A histidine near the start of a helix sat in the middle of this site, touched by both chains of an antibody Fv. It belonged to the target, an AMED_5909 family protein from Allokutzneria.

Target sequence: MRRRDGWAVAMRSRTLLEARETLLRLRPAPHARPSEWHTYHQQTVEVYAQVAEVDTDHRHEALYWVSHVRQKLADVEQRLPRQRR

Starting Fv: VH: QVQLVESGGGVVRPGRSLRLSCAASGFTFSDYIMNWVRQAPGKGLEWVAYILHMSSVKYYRDSVKGRFTISRDDSKNTLYLQMNSLRTEDTAVYYCARIVFLESKRTGGIGMQLVWGLGTTVTVSS VL: DIVMTQSPLSLSVTPGEPASISCRSSQSLVNSSGLTYLDWYLQKPGHSPQLLIYLVSNRLSGVPDRFSGSGSGTEYTLKISRVEAEDVGVYYCMQDRHSPFTFGQGTKLEIK

Here is the predicted structure of the unmutated complex.
């Protein structure tokens, strides 16, 4: 009971710094399955979108990260840019 | 070349509805945060709403909240503004705009560029 | 809402002469990291607005060097060192530090 749901904690972030620190702890291993990376990016977009509303001091940076992570999410959804047989 | 072309403007009475469309081309529409900005006759510019890449995340200025709905269809490269309960003060040219983020190495930080469409005119009068 | 006040509202300039446009915000546009969210747009006759300068003093790529921005806190200035015919239009300052984003009322620049 000591450990809260990491995603619930991230979604309650009040600052961009707080969100980034929490999201780093939730990051999958470098070689994690694409489905794990998809979930991570999907949730991370929501965290930064929420932060853009509450941390107006860094809204531009939060919105920049929304756009950046959305591109990573799209990449994972396609698996790879191009493939050979 | 990037193009944003608005349509759906017209003349309507107060209390009626209009739906604006913005057709996008020349860029990957789904990658961008999209906005509506308006300009009343003889007046300055007024931001109305934006919508994030995830079409469920939307933000409005207070004066239109509850009356206007911003939406997007990424498969059609189209942004929408549903305007209900129109008032005379909603009379304006409505611009669709995309956000481009600008990194400043000189000062640091992230700037925000609005890249505007051609505009469509909405007139609300008795 | 943050009020952005421009001065003058109209400006008539002889080609080749300098022009200066002031913008004042009702609150500071500086964040806790020292970044200042003040931009300048030009709306040429018959066209939509175009960004000139962002974050007070950064020229957008392709904007001529004769345009410069300065200021801090609540006071900002756009300068044109030598006005050219293509510079005619309405200049707007914009803040996006505070919600909602707000614009100045515009400064119309004309050639004498």
């Amino acid at each position: 009971m000591r450990r809260r749901d990491g995603w619930a904690v991230a979604m309650r972030s009040r600052t961009l710094l707080e969100a980034r620190e929490t999201l780093l702890r939730l990051r999958p291993a470098p070689h994690a399955r694409p489905s794990e990376w998809h979930t991570y990016h999907q949730q991370t977009v929501e965290v930064y979108a929420q932060v853009a509303e509450v941390d107006t001091d860094h809204r531009h940076e939060a919105l920049y990260w929304v756009s950046h992570v959305r591109q990573k999410l799209a990449d994972v959804e396609q698996r790879l840019p191009r493939q050979r047989r | 070349q990037v193009q944003l072309v608005e349509s759906g403007g017209g003349v309507v009475r107060p209390g009626r509805s209009l739906r604006l469309s913005c057709a996008a081309s020349g860029f990957t529409f789904s990658d961008y945060i999209m906005n509506w900005v308006r300009q009343a006759p003889g007046k300055g510019l007024e931001w109305v709403a934006y919508i994030l890449h995830m079409s469920s995340v939307k933000y409005y200025r207070d004066s239109v909240k509850g009356r206007f709905t911003i939406s997007r269809d990424d498969s059609k490269n189209t942004l929408y503004l549903q305007m209900n309960s129109l008032r005379t003060e909603d009379t304006a040219v409505y611009y669709c705009a995309r956000i481009v983020f600008l990194e400043s190495k000189r000062t640091g930080g992230i700037g925000m560029q609005l890249v505007w469409g051609l505009g469509t005119t909405v007139t609300v009068s008795s | 809402d943050i009020v952005m006040t421009q001065s003058p509202l109209s400006l008539s300039v002889t080609p080749g002469e300098p022009a200066s446009i002031s913008c004042r915000s009702s609150q500071s546009l500086v964040n806790s990291s020292g970044l200042t969210y003040l931009d300048w747009y030009l709306q040429k006759p018959g066209h939509s607005p175009q960004l000139l300068i962002y974050l007070v003093s950064n020229r957008l790529s392709g904007v001529p060097d004769r345009f410069s921005g300065s200021g801090s806190g609540t006071e900002y200035t756009l300068k044109i060192s030598r006005v050219e015919a293509e510079d005619v239009g309405v200049y707007y300052c914009m803040q996006d530090r505070h919600s909602p984003f707000t614009f100045g009322q515009g400064t119309k620049l004309e050639i004498k």

All structures and outcomes here were computed, not measured, and real binding may differ. Binder residues carry H: for the heavy chain or L: for the light chain, and target residues have no prefix. Numbering is sequential along each chain rather than by an antibody scheme.

In the starting design, that histidine, H60, met L:Y37, L:D96 and the backbone of H:I110. The light chain also covered the neighbouring polar stretch of D57, H58 and R59. The heavy chain lay across a helical surface that included V45, A49, L63, Y64, V66, S67 and R70. Each mutant was made from, and compared with, the best design so far, called the incumbent.

For the H:F101Y mutant, binding was expected to be weaker than the incumbent's. The phenylalanine in CDR-H3 had rested against L63, Y64 and S67, whereas the tyrosine version could not be placed reliably on the target. The added hydroxyl may have been hard to accommodate on this largely nonpolar patch. Phenylalanine stayed.

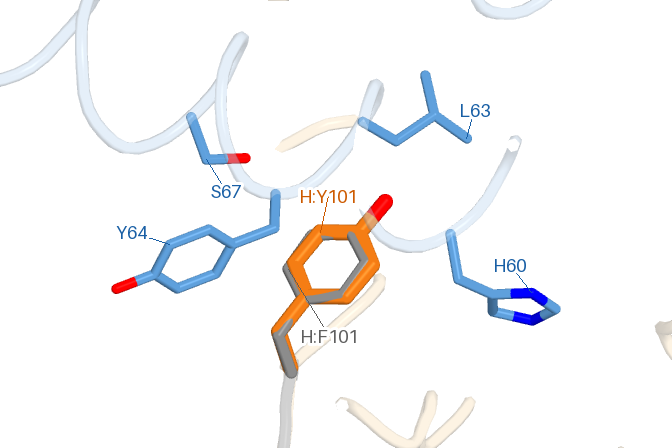
H:F101Y with target residues H60, L63, Y64 and S67; in close-ups the old side chain is gray, the new one orange and the target's residues blue. In every panel, a dashed line is a polar contact in that particular model; a bond that most other predictions lack is treated as absent in the text.

Relative to the incumbent, H:F101I seemed to leave predicted complex formation about the same. Isoleucine still touched L63 and Y64, though not S67. Hydrogen bonds from H:H53 to S67, H:E103 to Y64 and L:S33 to H58 disappeared, while others formed from L:R97 to T56 and L:S99 to E53. An aromatic ring was apparently dispensable here, but with no gain the swap was not kept.

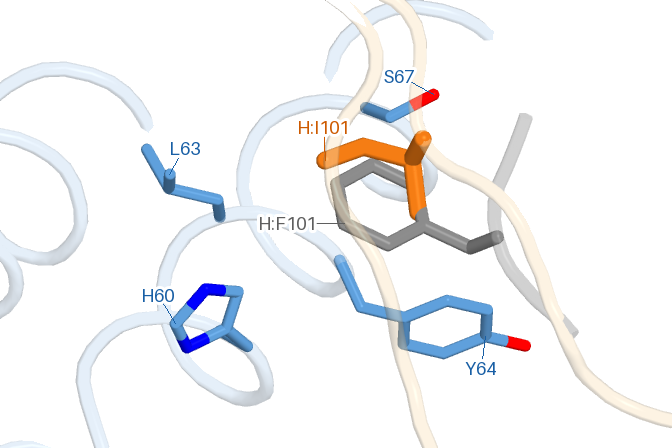
H:F101I with target residues H60, L63, Y64 and S67.

The L:R97D mutant looked, in the prediction, like a worse binder than the incumbent. The CDR-L3 arginine had lain against D57 and formed a salt bridge with it. The mutant gave no trustworthy complex to inspect, but reversing the charge plausibly turned attraction into repulsion. Arginine was retained.

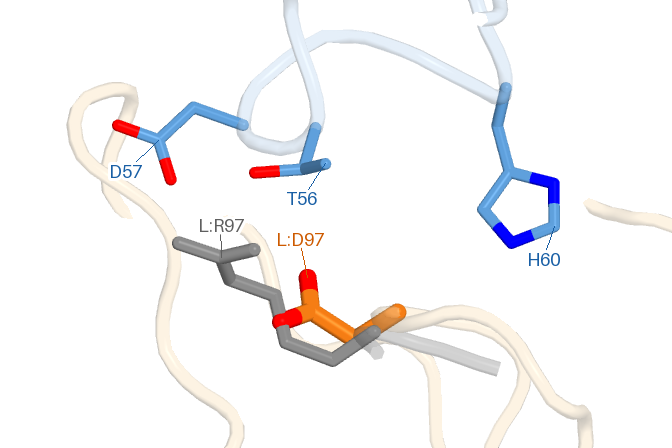
L:R97D beside target residues T56, D57 and H60.

The H:M54D mutant was predicted to be a weaker binder than the incumbent. Methionine in CDR-H2 had leaned on V45 and E46; with aspartate, the binding geometry was uncertain. A short, charged side chain is a poor substitute for a long, nonpolar one, and the acidic E46 may have added to the cost. The swap was dropped.

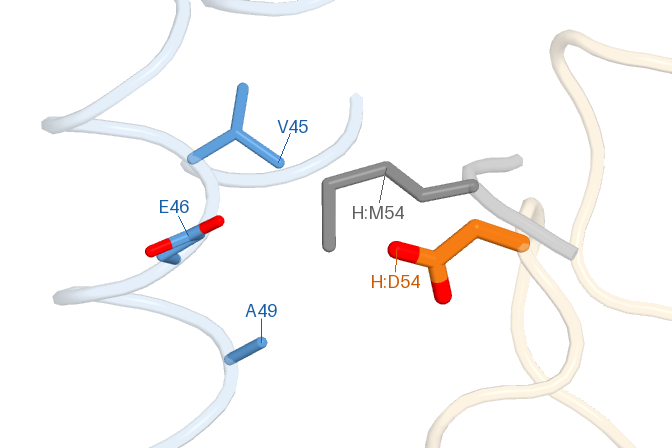
H:M54D with target residues V45, E46 and A49.

In comparison to the incumbent, the binder carrying L:D96H showed essentially no change in computed affinity. Like aspartate, histidine at this CDR-L3 position sat against H60 and hydrogen-bonded to it through both backbone and side chain. This suggested that the contact did not need a negative charge. The incumbent stood.

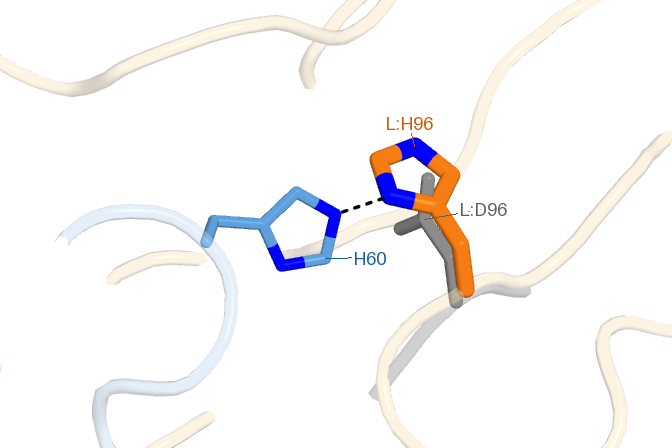
L:D96H beside target residue H60.

The prediction was that H:H53P strengthened binding. The CDR-H2 histidine had touched V66, S67 and R70 and hydrogen-bonded to S67. Proline kept only V66 and R70, but H:D31 now settled against R70 and Q71, and L:R97 gained a hydrogen bond to the backbone of T56. Because proline restricts the backbone, it may have held the loop in a shape worth more than the lost bond. This mutant became the incumbent.

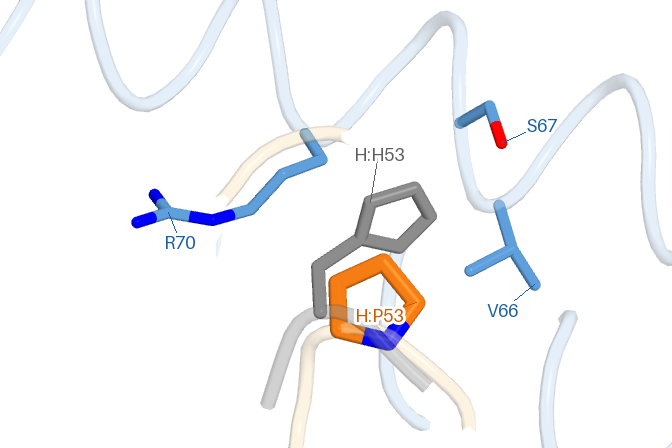
H:H53P with target residues V66, S67 and R70.

For the H:F101V mutant, binding was expected to be far weaker than the new incumbent's. Phenylalanine had covered L63, Y64 and S67, and no dependable arrangement emerged with valine. Isoleucine, only one carbon larger, had been tolerated in the earlier background, so valine may have fallen short of the reach this patch required. It was discarded.

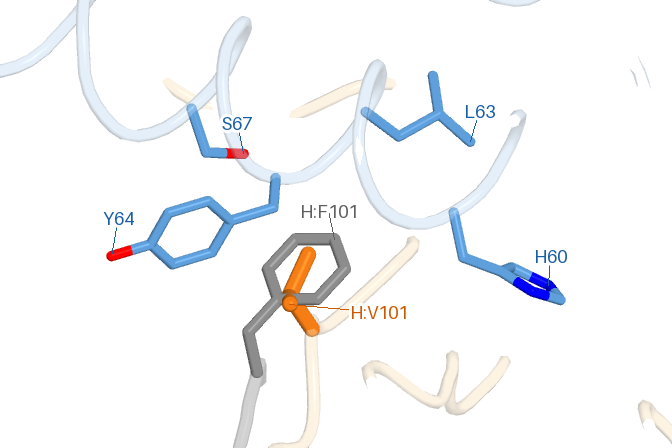
H:F101V with target residues H60, L63, Y64 and S67.

Relative to the incumbent, L:S32H seemed to disfavor complex formation in the model. The CDR-L1 serine had hydrogen-bonded to D57 through both its backbone and its hydroxyl. Histidine preserved only the backbone bond, and the link from L:R97 to T56 also went. A small hydroxyl probably met the carboxylate more easily than a bulky ring could, and serine stayed.

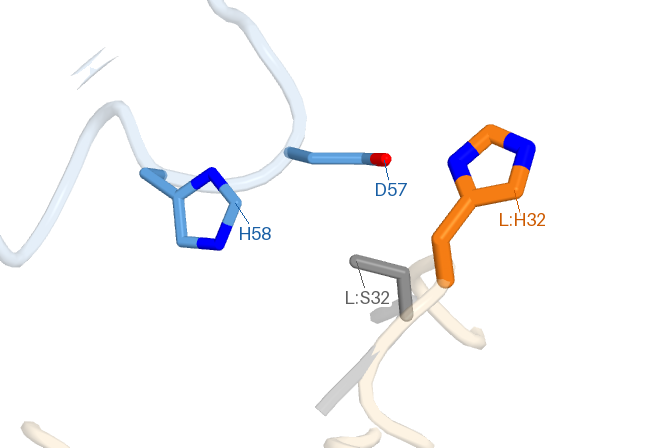
L:S32H beside target residues D57 and H58.

The H:L52F mutant looked like a far worse binder than the incumbent, as modelled. Leucine in CDR-H2 had nestled among A49, L63 and V66, while the phenylalanine version found no convincing placement. Both side chains are hydrophobic, so the ring's size and flat shape were the likelier problem. Leucine was kept.

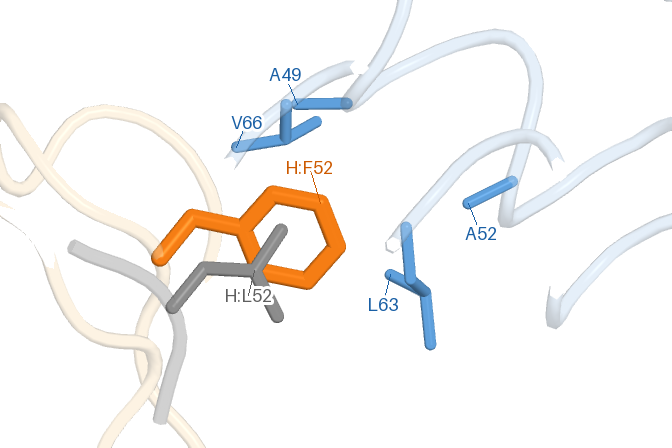
H:L52F with target residues A49, A52, L63 and V66.

The L:S99R mutant was computed to be a stronger binder than the incumbent. Serine in CDR-L3 had offered a hydrogen bond to R59. Arginine instead lay along R59 and reached E53 to form a salt bridge. This brought like charges close together, but the new ion pair and packing apparently outweighed the repulsion. The swap was carried forward alongside H:H53P.

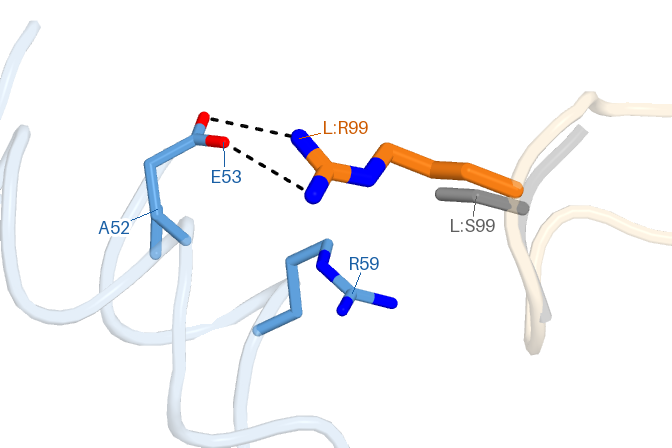
L:S99R with target residues A52, E53 and R59.

In comparison to the incumbent, the binder carrying H:L52Y showed a large loss of predicted affinity. Tyrosine kept leucine's contacts with A49 and L63 and traded V66 for E53, to which it hydrogen-bonded. H:I110 gained contact with H60, but H:P53 came off V66, and H:D31 lost both its Q71 contact and its backbone bond to S67. As with phenylalanine, the ring was probably too bulky, here unsettling its neighbours. The mutant was set aside.

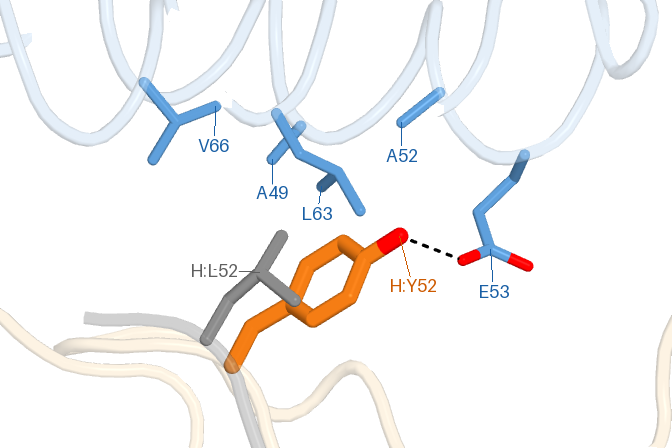
H:L52Y with target residues A49, A52, E53, L63 and V66.

The prediction for H:M54D, now made on the updated incumbent, was again that it weakened binding. In this background methionine touched V45 and R70. Aspartate formed a salt bridge with R70 but gave up V45. Also lost were the H:S30 hydrogen bond to R70, the H:V57 contact with A49 and the L:D96 backbone bond to H60. The ion pair seemingly could not repay these losses, and methionine remained.

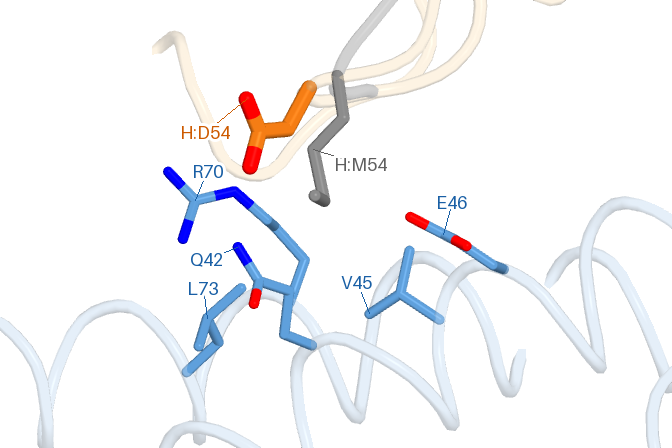
H:M54D with target residues Q42, V45, E46, R70 and L73.

For the L:R97S mutant, binding was expected to be weaker than the incumbent's. Arginine had paired with D57 and bonded to the T56 backbone, whereas serine only grazed R59 and H60. H:L52 also lost touch with V66. Since a neutral replacement had now suffered as well as an acidic one, arginine's reach and positive charge appeared useful in themselves. It stayed in place.

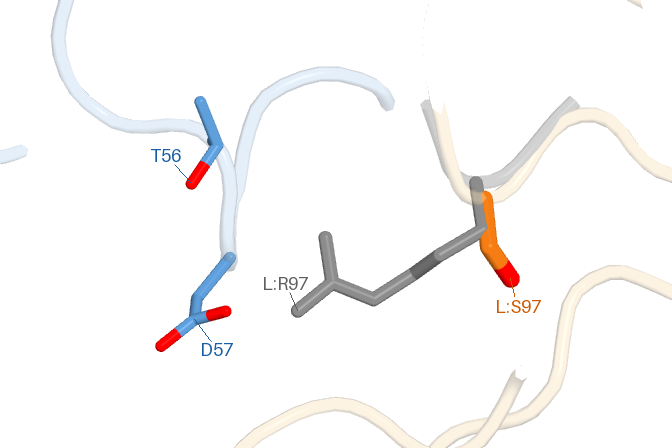
L:R97S beside target residues T56 and D57.

Relative to the incumbent, L:S33K seemed to leave modelled complex formation largely unaffected. The CDR-L1 serine had hydrogen-bonded to H58, and lysine simply rested against it. Contacts from H:F101 to S67 and H:I110 to Y64 lapsed, as did the L:Y37 hydrogen bond to E61. The contacts did not explain why these losses cost so little. The swap was not adopted.

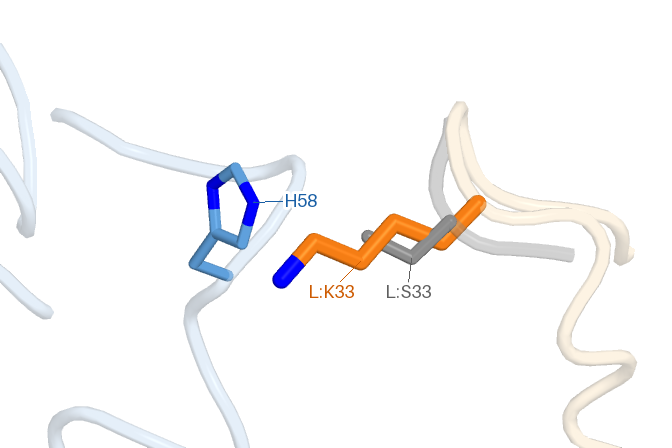
L:S33K beside target residue H58.

The L:D96N mutant looked like neither a better nor a worse binder than the incumbent in the prediction. Asparagine reproduced aspartate's packing and hydrogen bonds with H60, although L:Y37 lost its bond to E61. Together with the histidine result, this pointed to hydrogen bonding, more than charge, as the role of this position. Aspartate was left as it was.

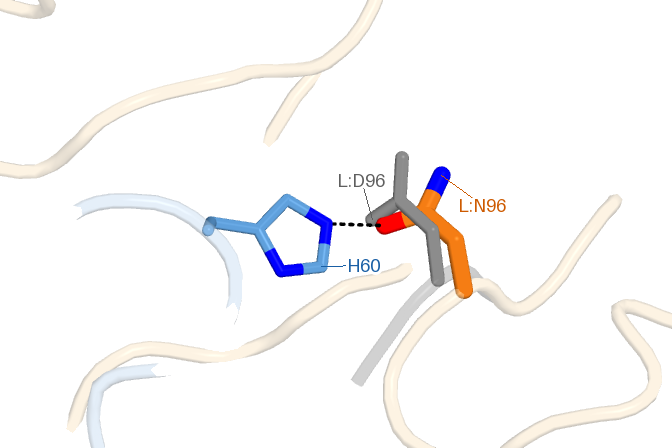
L:D96N beside target residue H60.

The H:D31A mutant was predicted to be a stronger binder than the incumbent. Alanine in CDR-H1 gave up aspartate's salt bridge with R70, yet kept the backbone bond to S67 and the contacts with R70 and Q71. H:T28 now touched and hydrogen-bonded to Q71, and H:M54 reached Q42. The smaller side chain may have let the loops seat more closely, while avoiding the cost of stripping water from a carboxylate. The swap was kept.

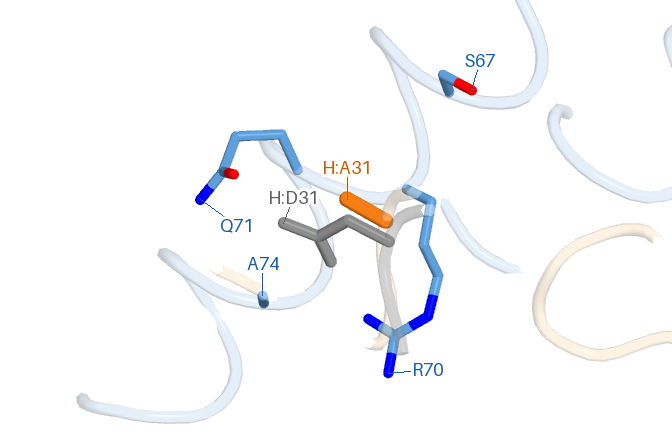
H:D31A with target residues S67, R70, Q71 and A74.

The best design overall was therefore H:D31A + H:H53P + L:S99R. It was predicted to bind far better than the starting Fv, and its interface was modelled with confidence.

Final Fv: VH: QVQLVESGGGVVRPGRSLRLSCAASGFTFSAYIMNWVRQAPGKGLEWVAYILPMSSVKYYRDSVKGRFTISRDDSKNTLYLQMNSLRTEDTAVYYCARIVFLESKRTGGIGMQLVWGLGTTVTVSS VL: DIVMTQSPLSLSVTPGEPASISCRSSQSLVNSSGLTYLDWYLQKPGHSPQLLIYLVSNRLSGVPDRFSGSGSGTEYTLKISRVEAEDVGVYYCMQDRHRPFTFGQGTKLEIK

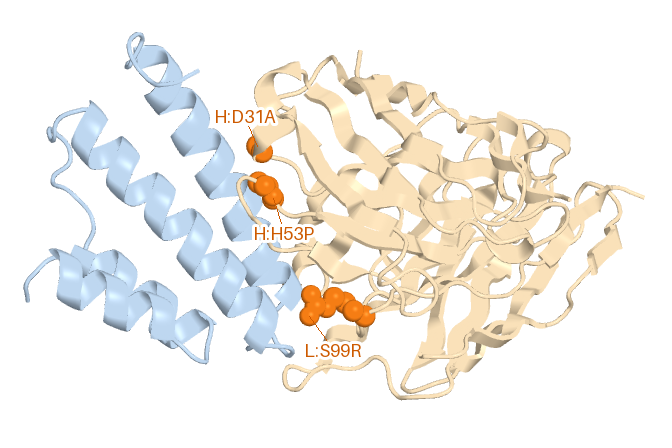
The whole final complex, with the target in pale blue, the binder in pale orange and the side chains that differ from the start as orange spheres.

On the target's helical surface, the predictions favored nonpolar side chains of well-matched size. That meant leucine at H:52 against A49 and L63, proline at H:53 against V66 and R70, and methionine at H:54 spanning Q42, V45, R70 and L73. Phenylalanine at H:101 covered L63 and Y64, with isoleucine comparable where it was tried. Alanine was preferred to aspartate at H:31, with nearby H:T28 and H:S30 supplying hydrogen bonds to Q71 and R70.

Along the polar stretch, they favored arginines at L:97 and L:99 to pair with D57 and E53, a small hydroxyl at L:32 for D57, and a hydrogen-bonding partner for H60 at L:96, where aspartate, histidine and asparagine fared alike. Position L:33 accepted either serine or lysine. The choices to avoid were aromatic rings at H:52, valine or tyrosine at H:101, aspartate at H:54, histidine at L:32, and aspartate or serine at L:97. In these models, a new hydrogen bond or salt bridge did not pay when it came at the expense of the heavy chain's nonpolar fit.